Substitutions in a minibinder against a PTS EIIB type-4 domain-containing protein

The target, a PTS EIIB type-4 domain-containing protein from Lactobacillales: MTNLIKMLRIDERLVHGQVALIWSHQLQVDHIVVVNDKAANDPIQSASLKMATPPTMKAIVLTRDKAKTLFADPRFNALNSFIVVNNPQDARFVVETGVKIPLVNIGNFGRASKEAAANKKKYTENLRLSDQDVADLQAISDSGTPVAYQIVPDQQKIPLDKLIQKGA

The starting design, a 64-residue minibinder: SRQERIDELELQAAIKRMRKKGASEEEIEEFARQFREKIKENREYMERIGDPIFYYFSDFERGN

The binder meets the site with three helices. Helix 1 lies by target Pro43 and Ile44, and helix 2 runs from target Ala47 and Met51 along the loop leading to Lys58. Helix 3 covers target Ile60, Leu62, Leu70 and Leu79, a nonpolar patch bordered by charged residues. All structures and binding outcomes here are computed predictions, and none comes from an experiment. Each round alters the template, meaning the best design so far.

1. Binder Ile53, in helix 3, rests against target Leu79. What does Ile53→Phe do? Predicted affinity rises sharply, and the variant becomes the template. The ring keeps target Leu79 and also reaches Arg75 and Ala78, while binder Glu61 gains contact with target Leu62. The larger side chain probably buries surface that isoleucine leaves uncovered.

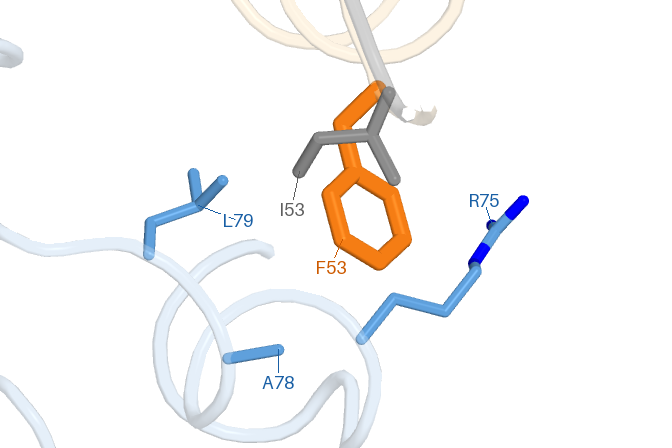
Ile53→Phe beside target Arg75, Ala78 and Leu79, with the old side chain gray, the new one orange and target residues blue. Dashes in these pictures mark polar contacts in a single prediction; the discussion ignores those that don't recur across predictions.

2. Further along helix 3, binder Phe60 touches target Thr69, Leu70 and Asp73. How does Phe60→Val fare? It is predicted to bind better and is carried forward. Valine keeps target Leu70 and trades the two polar neighbors for Leu62. A compact nonpolar group may fit between these leucines more comfortably than a ring.

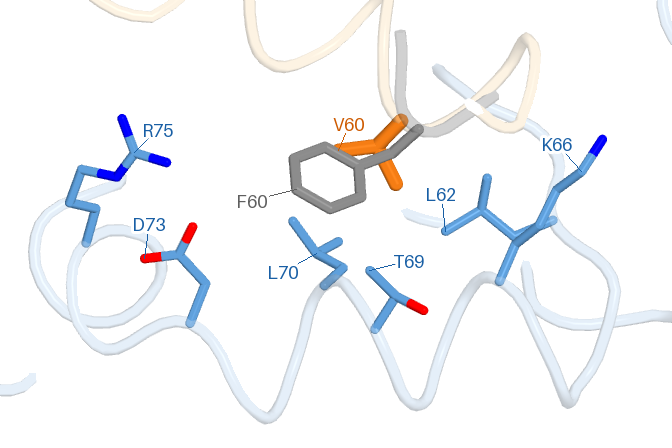
Phe60→Val among target Leu62, Thr69, Leu70 and Asp73.

3. Binder Tyr56, in helix 3, lies against target Leu70, Asp73 and Arg75 and hydrogen-bonds to Asp73. What follows from Tyr56→Asp? Computed binding goes down, so tyrosine stays. Aspartate forms a salt bridge with target Arg75 but gives up Leu70 and Asp73, and binder Phe54 and Glu61 also lose contacts. The ion pair apparently cannot repay the lost packing and hydrogen bonding.

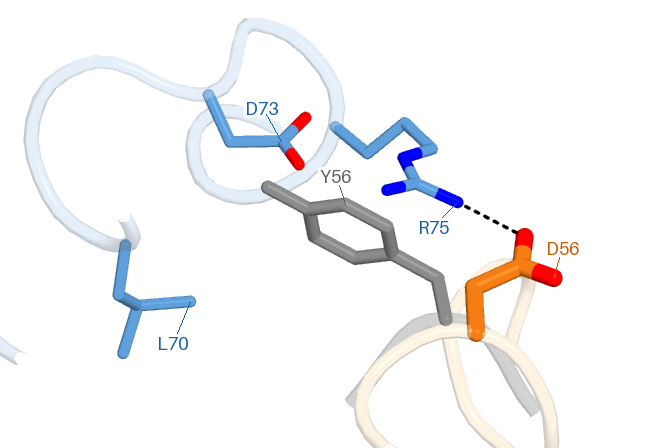
Tyr56→Asp with target Leu70, Asp73 and Arg75.

4. In helix 1, binder Ala13 meets target Pro43. What is the effect of Ala13→Trp? Predicted affinity is lower, and the template is unchanged. Tryptophan retains target Pro43 and adds Asn41, so the contacts alone do not explain the loss. Its rigid bulk may be awkward to accommodate here.

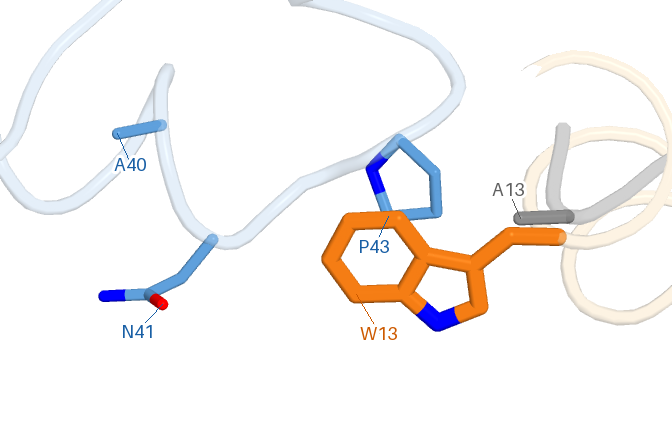
Ala13→Trp near target Ala40, Asn41 and Pro43.

5. One turn along, binder Arg17 leans on target Pro43 and Ile44. How does Arg17→Ala compare? The substitution is computed to be favorable and joins the template. Alanine touches only target Ile44, and binder Asn42 gains contact with target Pro55. A methyl group plausibly suits this nonpolar spot better than a long, charged chain.

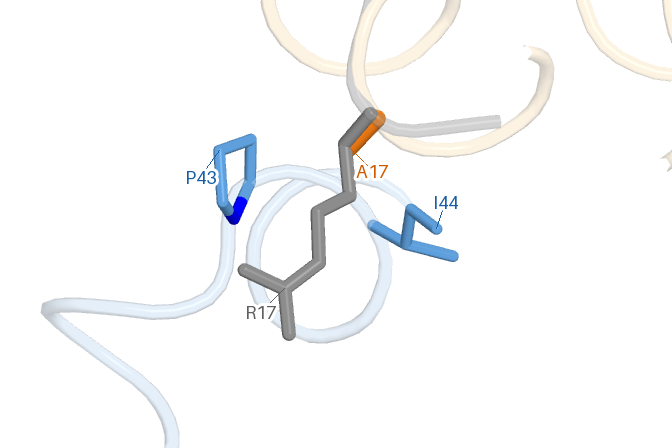
Arg17→Ala beside target Pro43 and Ile44.

6. Binder Asp51, in the loop before helix 3, hydrogen-bonds to target His31 and sits near the like charge of target Asp30. What happens with Asp51→Leu? Predicted affinity falls steeply, and aspartate is retained. Leucine touches target Asp30 but cannot make the hydrogen bond. Binder Glu41 and Asn42 also lose their packing against target Pro55, and binder Phe53 leaves target Ala78, despite some gains elsewhere. The hydrogen bond, or aspartate's influence on loop shape, seems to outweigh any repulsion.

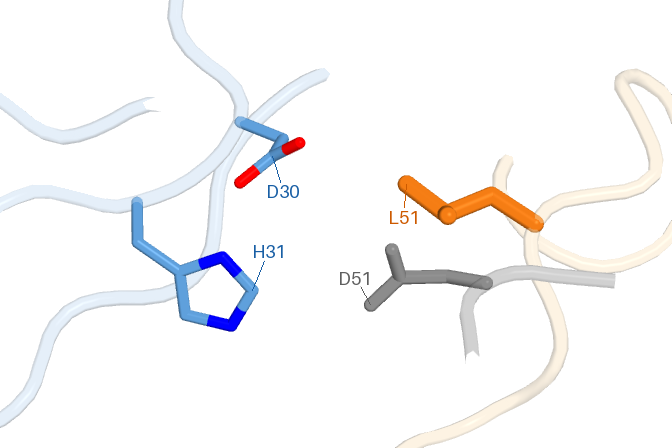
Asp51→Leu with target Asp30 and His31.

7. Binder Ala14, in helix 1, touches target Pro43. Binder Glu61, in helix 3, forms a salt bridge with target Lys50, lies against Ile60 and Leu62, and hydrogen-bonds to the Val61 backbone and, through its own backbone, to Lys66. What do Ala14→Ile and Glu61→Phe do together? The pair is predicted to bind far worse and is dropped. No reliable bound arrangement emerges, so the new contacts are unknown. Crowding at binder position 14 or loss of the glutamate's polar bonds could be responsible, and this round cannot separate them.

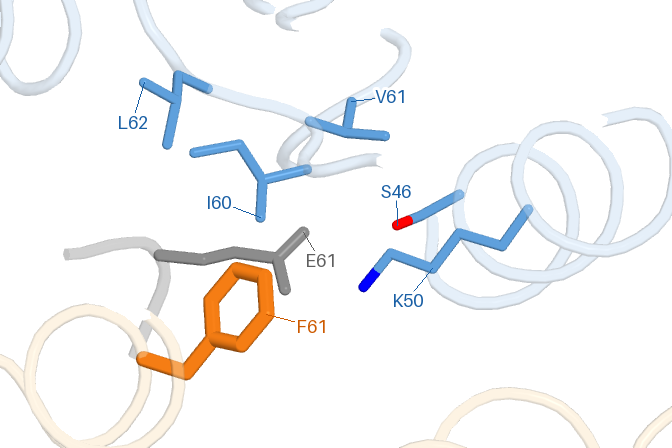
Glu61→Phe, laid onto the earlier design's pose, near target Lys50, Ile60, Val61 and Leu62.

8. Binder Ala13 still rests on target Pro43. What comes of Ala13→Met? Predicted affinity is about the same, and the template keeps alanine. Methionine touches the same proline, while binder Tyr56 picks up target Leu79. A flexible chain may adapt where tryptophan cannot, though its extra length brings no evident benefit.

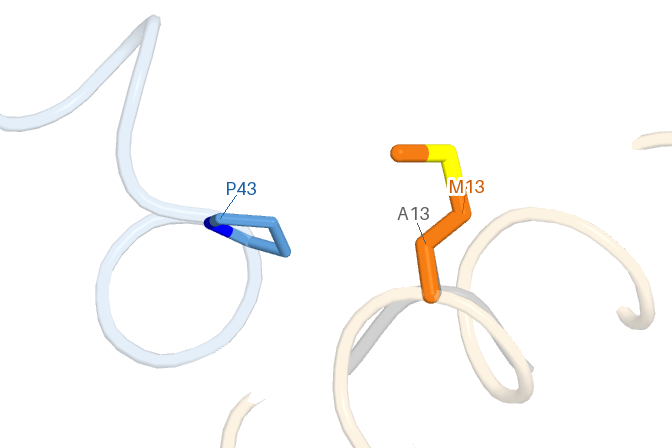
Ala13→Met beside target Pro43.

9. Binder Ser58, in helix 3, hydrogen-bonds to target Lys58. How does the design respond to Ser58→Glu? Computed binding goes down by a wide margin, so serine remains. Glutamate makes a salt bridge with that lysine, but binder Lys38 loses its bond to the target Thr53 backbone and binder Asn42 loses its packing against target Pro55. Making room for the longer side chain may shift helix 2 along the target loop.

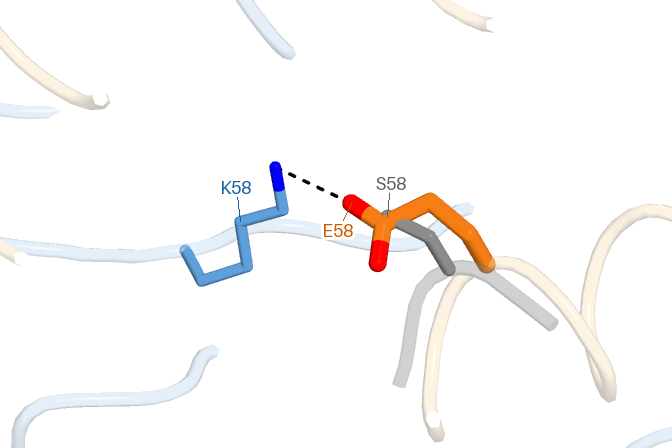
Ser58→Glu with target Lys58.

10. Near the end of helix 3, binder Arg62 only grazes target Lys66. What does Arg62→Asn change? It is computed to be unfavorable and is not kept. Asparagine makes a similarly marginal contact with that lysine, so the interface offers no clear explanation.

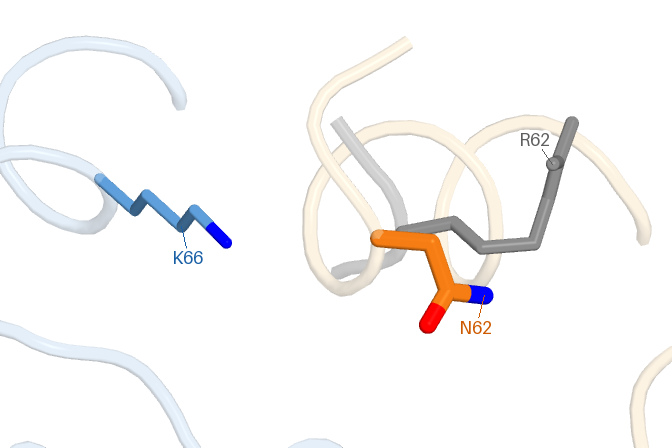
Arg62→Asn near target Lys66.

11. In helix 3, binder Phe54 lies along target Lys58, while binder Tyr56 touches target Leu70, Asp73 and Arg75. What results from Phe54→Gln with Tyr56→Trp? Computed binding holds roughly level, and neither is adopted. Glutamine has no lasting contact with the target. Tryptophan loses the hydrogen bond to target Asp73 but extends to Phe76 and Leu79. Gains and losses may cancel, or each substitution may matter little.

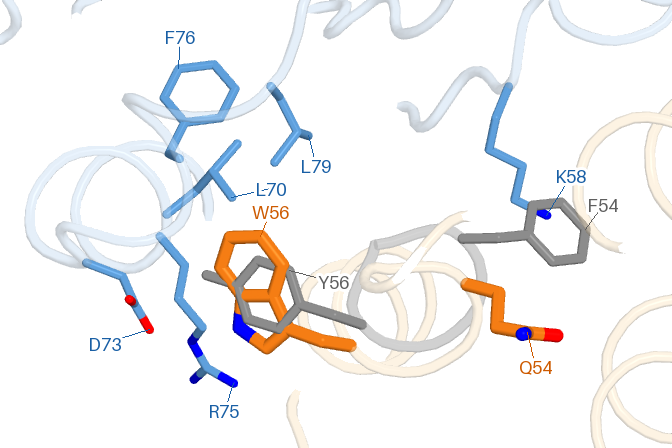
Phe54→Gln and Tyr56→Trp with target Lys58, Leu70, Asp73, Arg75, Phe76 and Leu79.

12. Binder Asn42, in helix 2, hydrogen-bonds to the target backbone at Pro55 and Met57, and binder Val60 sits against target Leu62 and Leu70. How do Asn42→Phe and Val60→Met perform? Predicted affinity is much lower, and the template stands. Methionine touches the same leucines, whereas phenylalanine meets target Met57 and Lys58 without the backbone bonds. Losing those bonds is a plausible cause, but so is added bulk at binder position 60, given round 2.

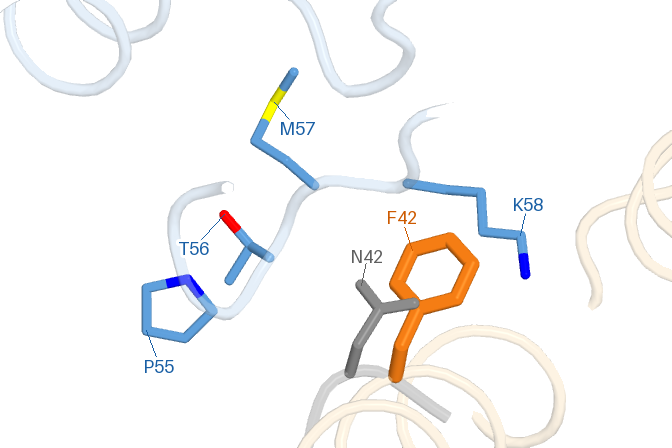
Asn42→Phe beside target Pro55, Thr56, Met57 and Lys58.

13. Binder Arg62 remains at the fringe of the site, just brushing target Lys66. What about Arg62→Glu? This variant is predicted to bind much worse and is set aside. Glutamate finds no steady partner despite the nearby positive charge, and binder Lys38 and Glu61 lose their bonds to the target backbone at Thr53 and Val61. Together with round 10, this suggests an indirect role for arginine, perhaps in stabilizing the binder's own structure.

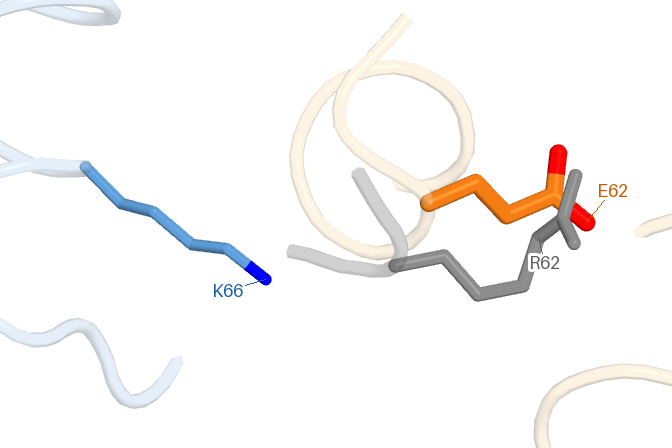
Arg62→Glu near target Lys66.

14. Binder Ala14 touches target Pro43, and binder Phe57, in helix 3, nestles among target His31, Ile32, Val33, Lys58, Ile60, Phe76 and Leu79. Where do Ala14→Gly and Phe57→Asn lead? They are computed to be strongly unfavorable and are discarded. The binder's placement is too uncertain for contacts to be assigned. Asparagine probably suits this largely nonpolar pocket poorly, and glycine may loosen helix 1, but neither effect is isolated.

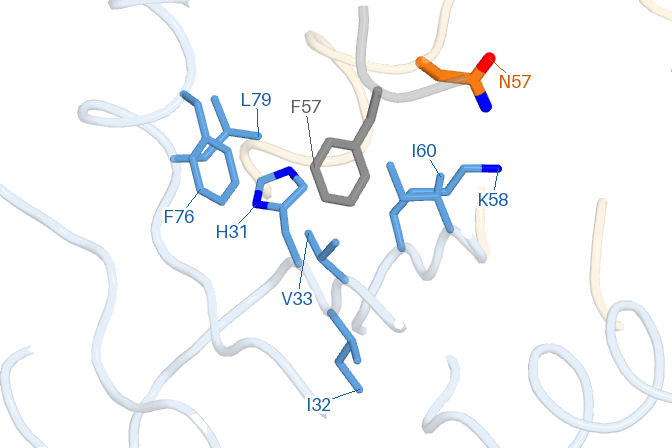
Phe57→Asn, laid onto the earlier design's pose, among target His31, Val33, Ile60, Phe76 and Leu79.

15. Binder Ala17, in helix 1, contacts target Ile44. What does Ala17→Ile bring? Predicted affinity falls a long way, so alanine stays. Isoleucine touches both target Pro43 and Ile44, and helix 1 gains other contacts. Farther off, however, packing is lost between binder Asn42 and target Pro55 and between binder Phe53 and target Ala78. Since alanine also outperforms arginine, bulk here may hinder the seating of the whole binder.

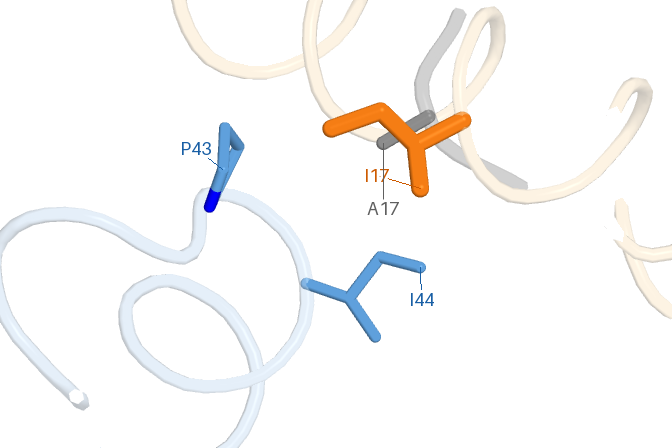
Ala17→Ile beside target Pro43 and Ile44.

16. Binder Ile39, in helix 2, scarcely reaches target Lys50, while binder Phe57 occupies the pocket around target His31, Val33, Ile60 and Phe76. What is the result of Ile39→Met with Phe57→Leu? Computed binding goes up, and both enter the template. Methionine now lies against target Lys50. Leucine keeps target His31, Lys58, Ile60 and Leu79 and adds Leu70, while giving up Ile32, Val33 and Phe76. Methionine's reach may help, and leucine seems to preserve a nonpolar fit, but the gain can be assigned only to the pair.

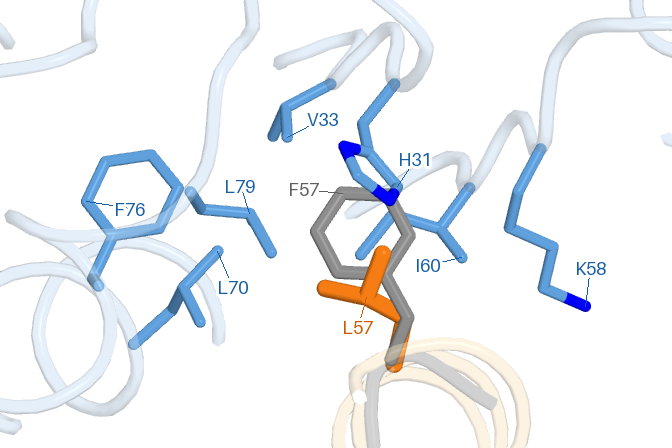
Phe57→Leu among target His31, Val33, Lys58, Ile60, Leu70, Phe76 and Leu79.

The best design overall carries Arg17→Ala, Ile39→Met, Ile53→Phe, Phe57→Leu and Phe60→Val. It is predicted to bind far better than the start, and its interface is modelled with confidence.

Its sequence: SRQERIDELELQAAIKAMRKKGASEEEIEEFARQFREKMKENREYMERIGDPFFYYLSDVERGN

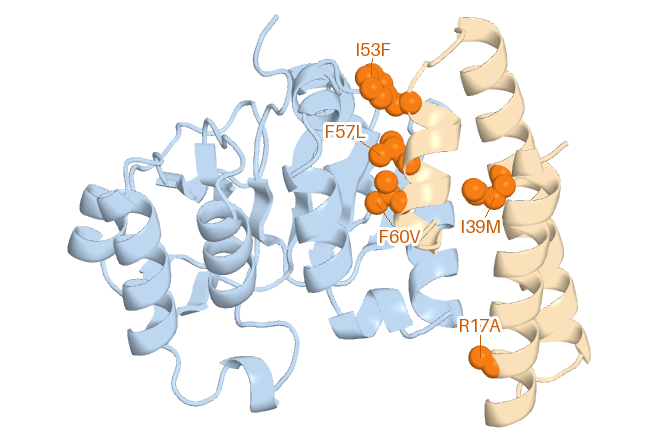
The final complex, with the target pale blue, the binder pale orange and side chains that differ from the start as orange spheres.

Against this target, the predictions favor a nonpolar face on helix 3 with side chains sized to their places. That means phenylalanine at binder position 53, by target Ala78 and Leu79, an aromatic ring at 56, and compact valine at 60, by target Leu62 and Leu70. Binder position 57 accepts phenylalanine or leucine, the latter favored in combination with Met39. On helix 1, alanine is preferred at 17 and suffices at 13 and 14, facing target Pro43 and Ile44.

The favored designs also keep polar links from binder Asp51 to target His31 and from binder Ser58 to target Lys58. Binder Asn42 and Glu61 bond to the target backbone and appear worth keeping, though they are altered only in paired substitutions. The predictions argue against tryptophan at binder position 13, isoleucine at 17, replacing Arg62 with asparagine or glutamate, and trading the existing contacts at 56 or 58 for a salt bridge.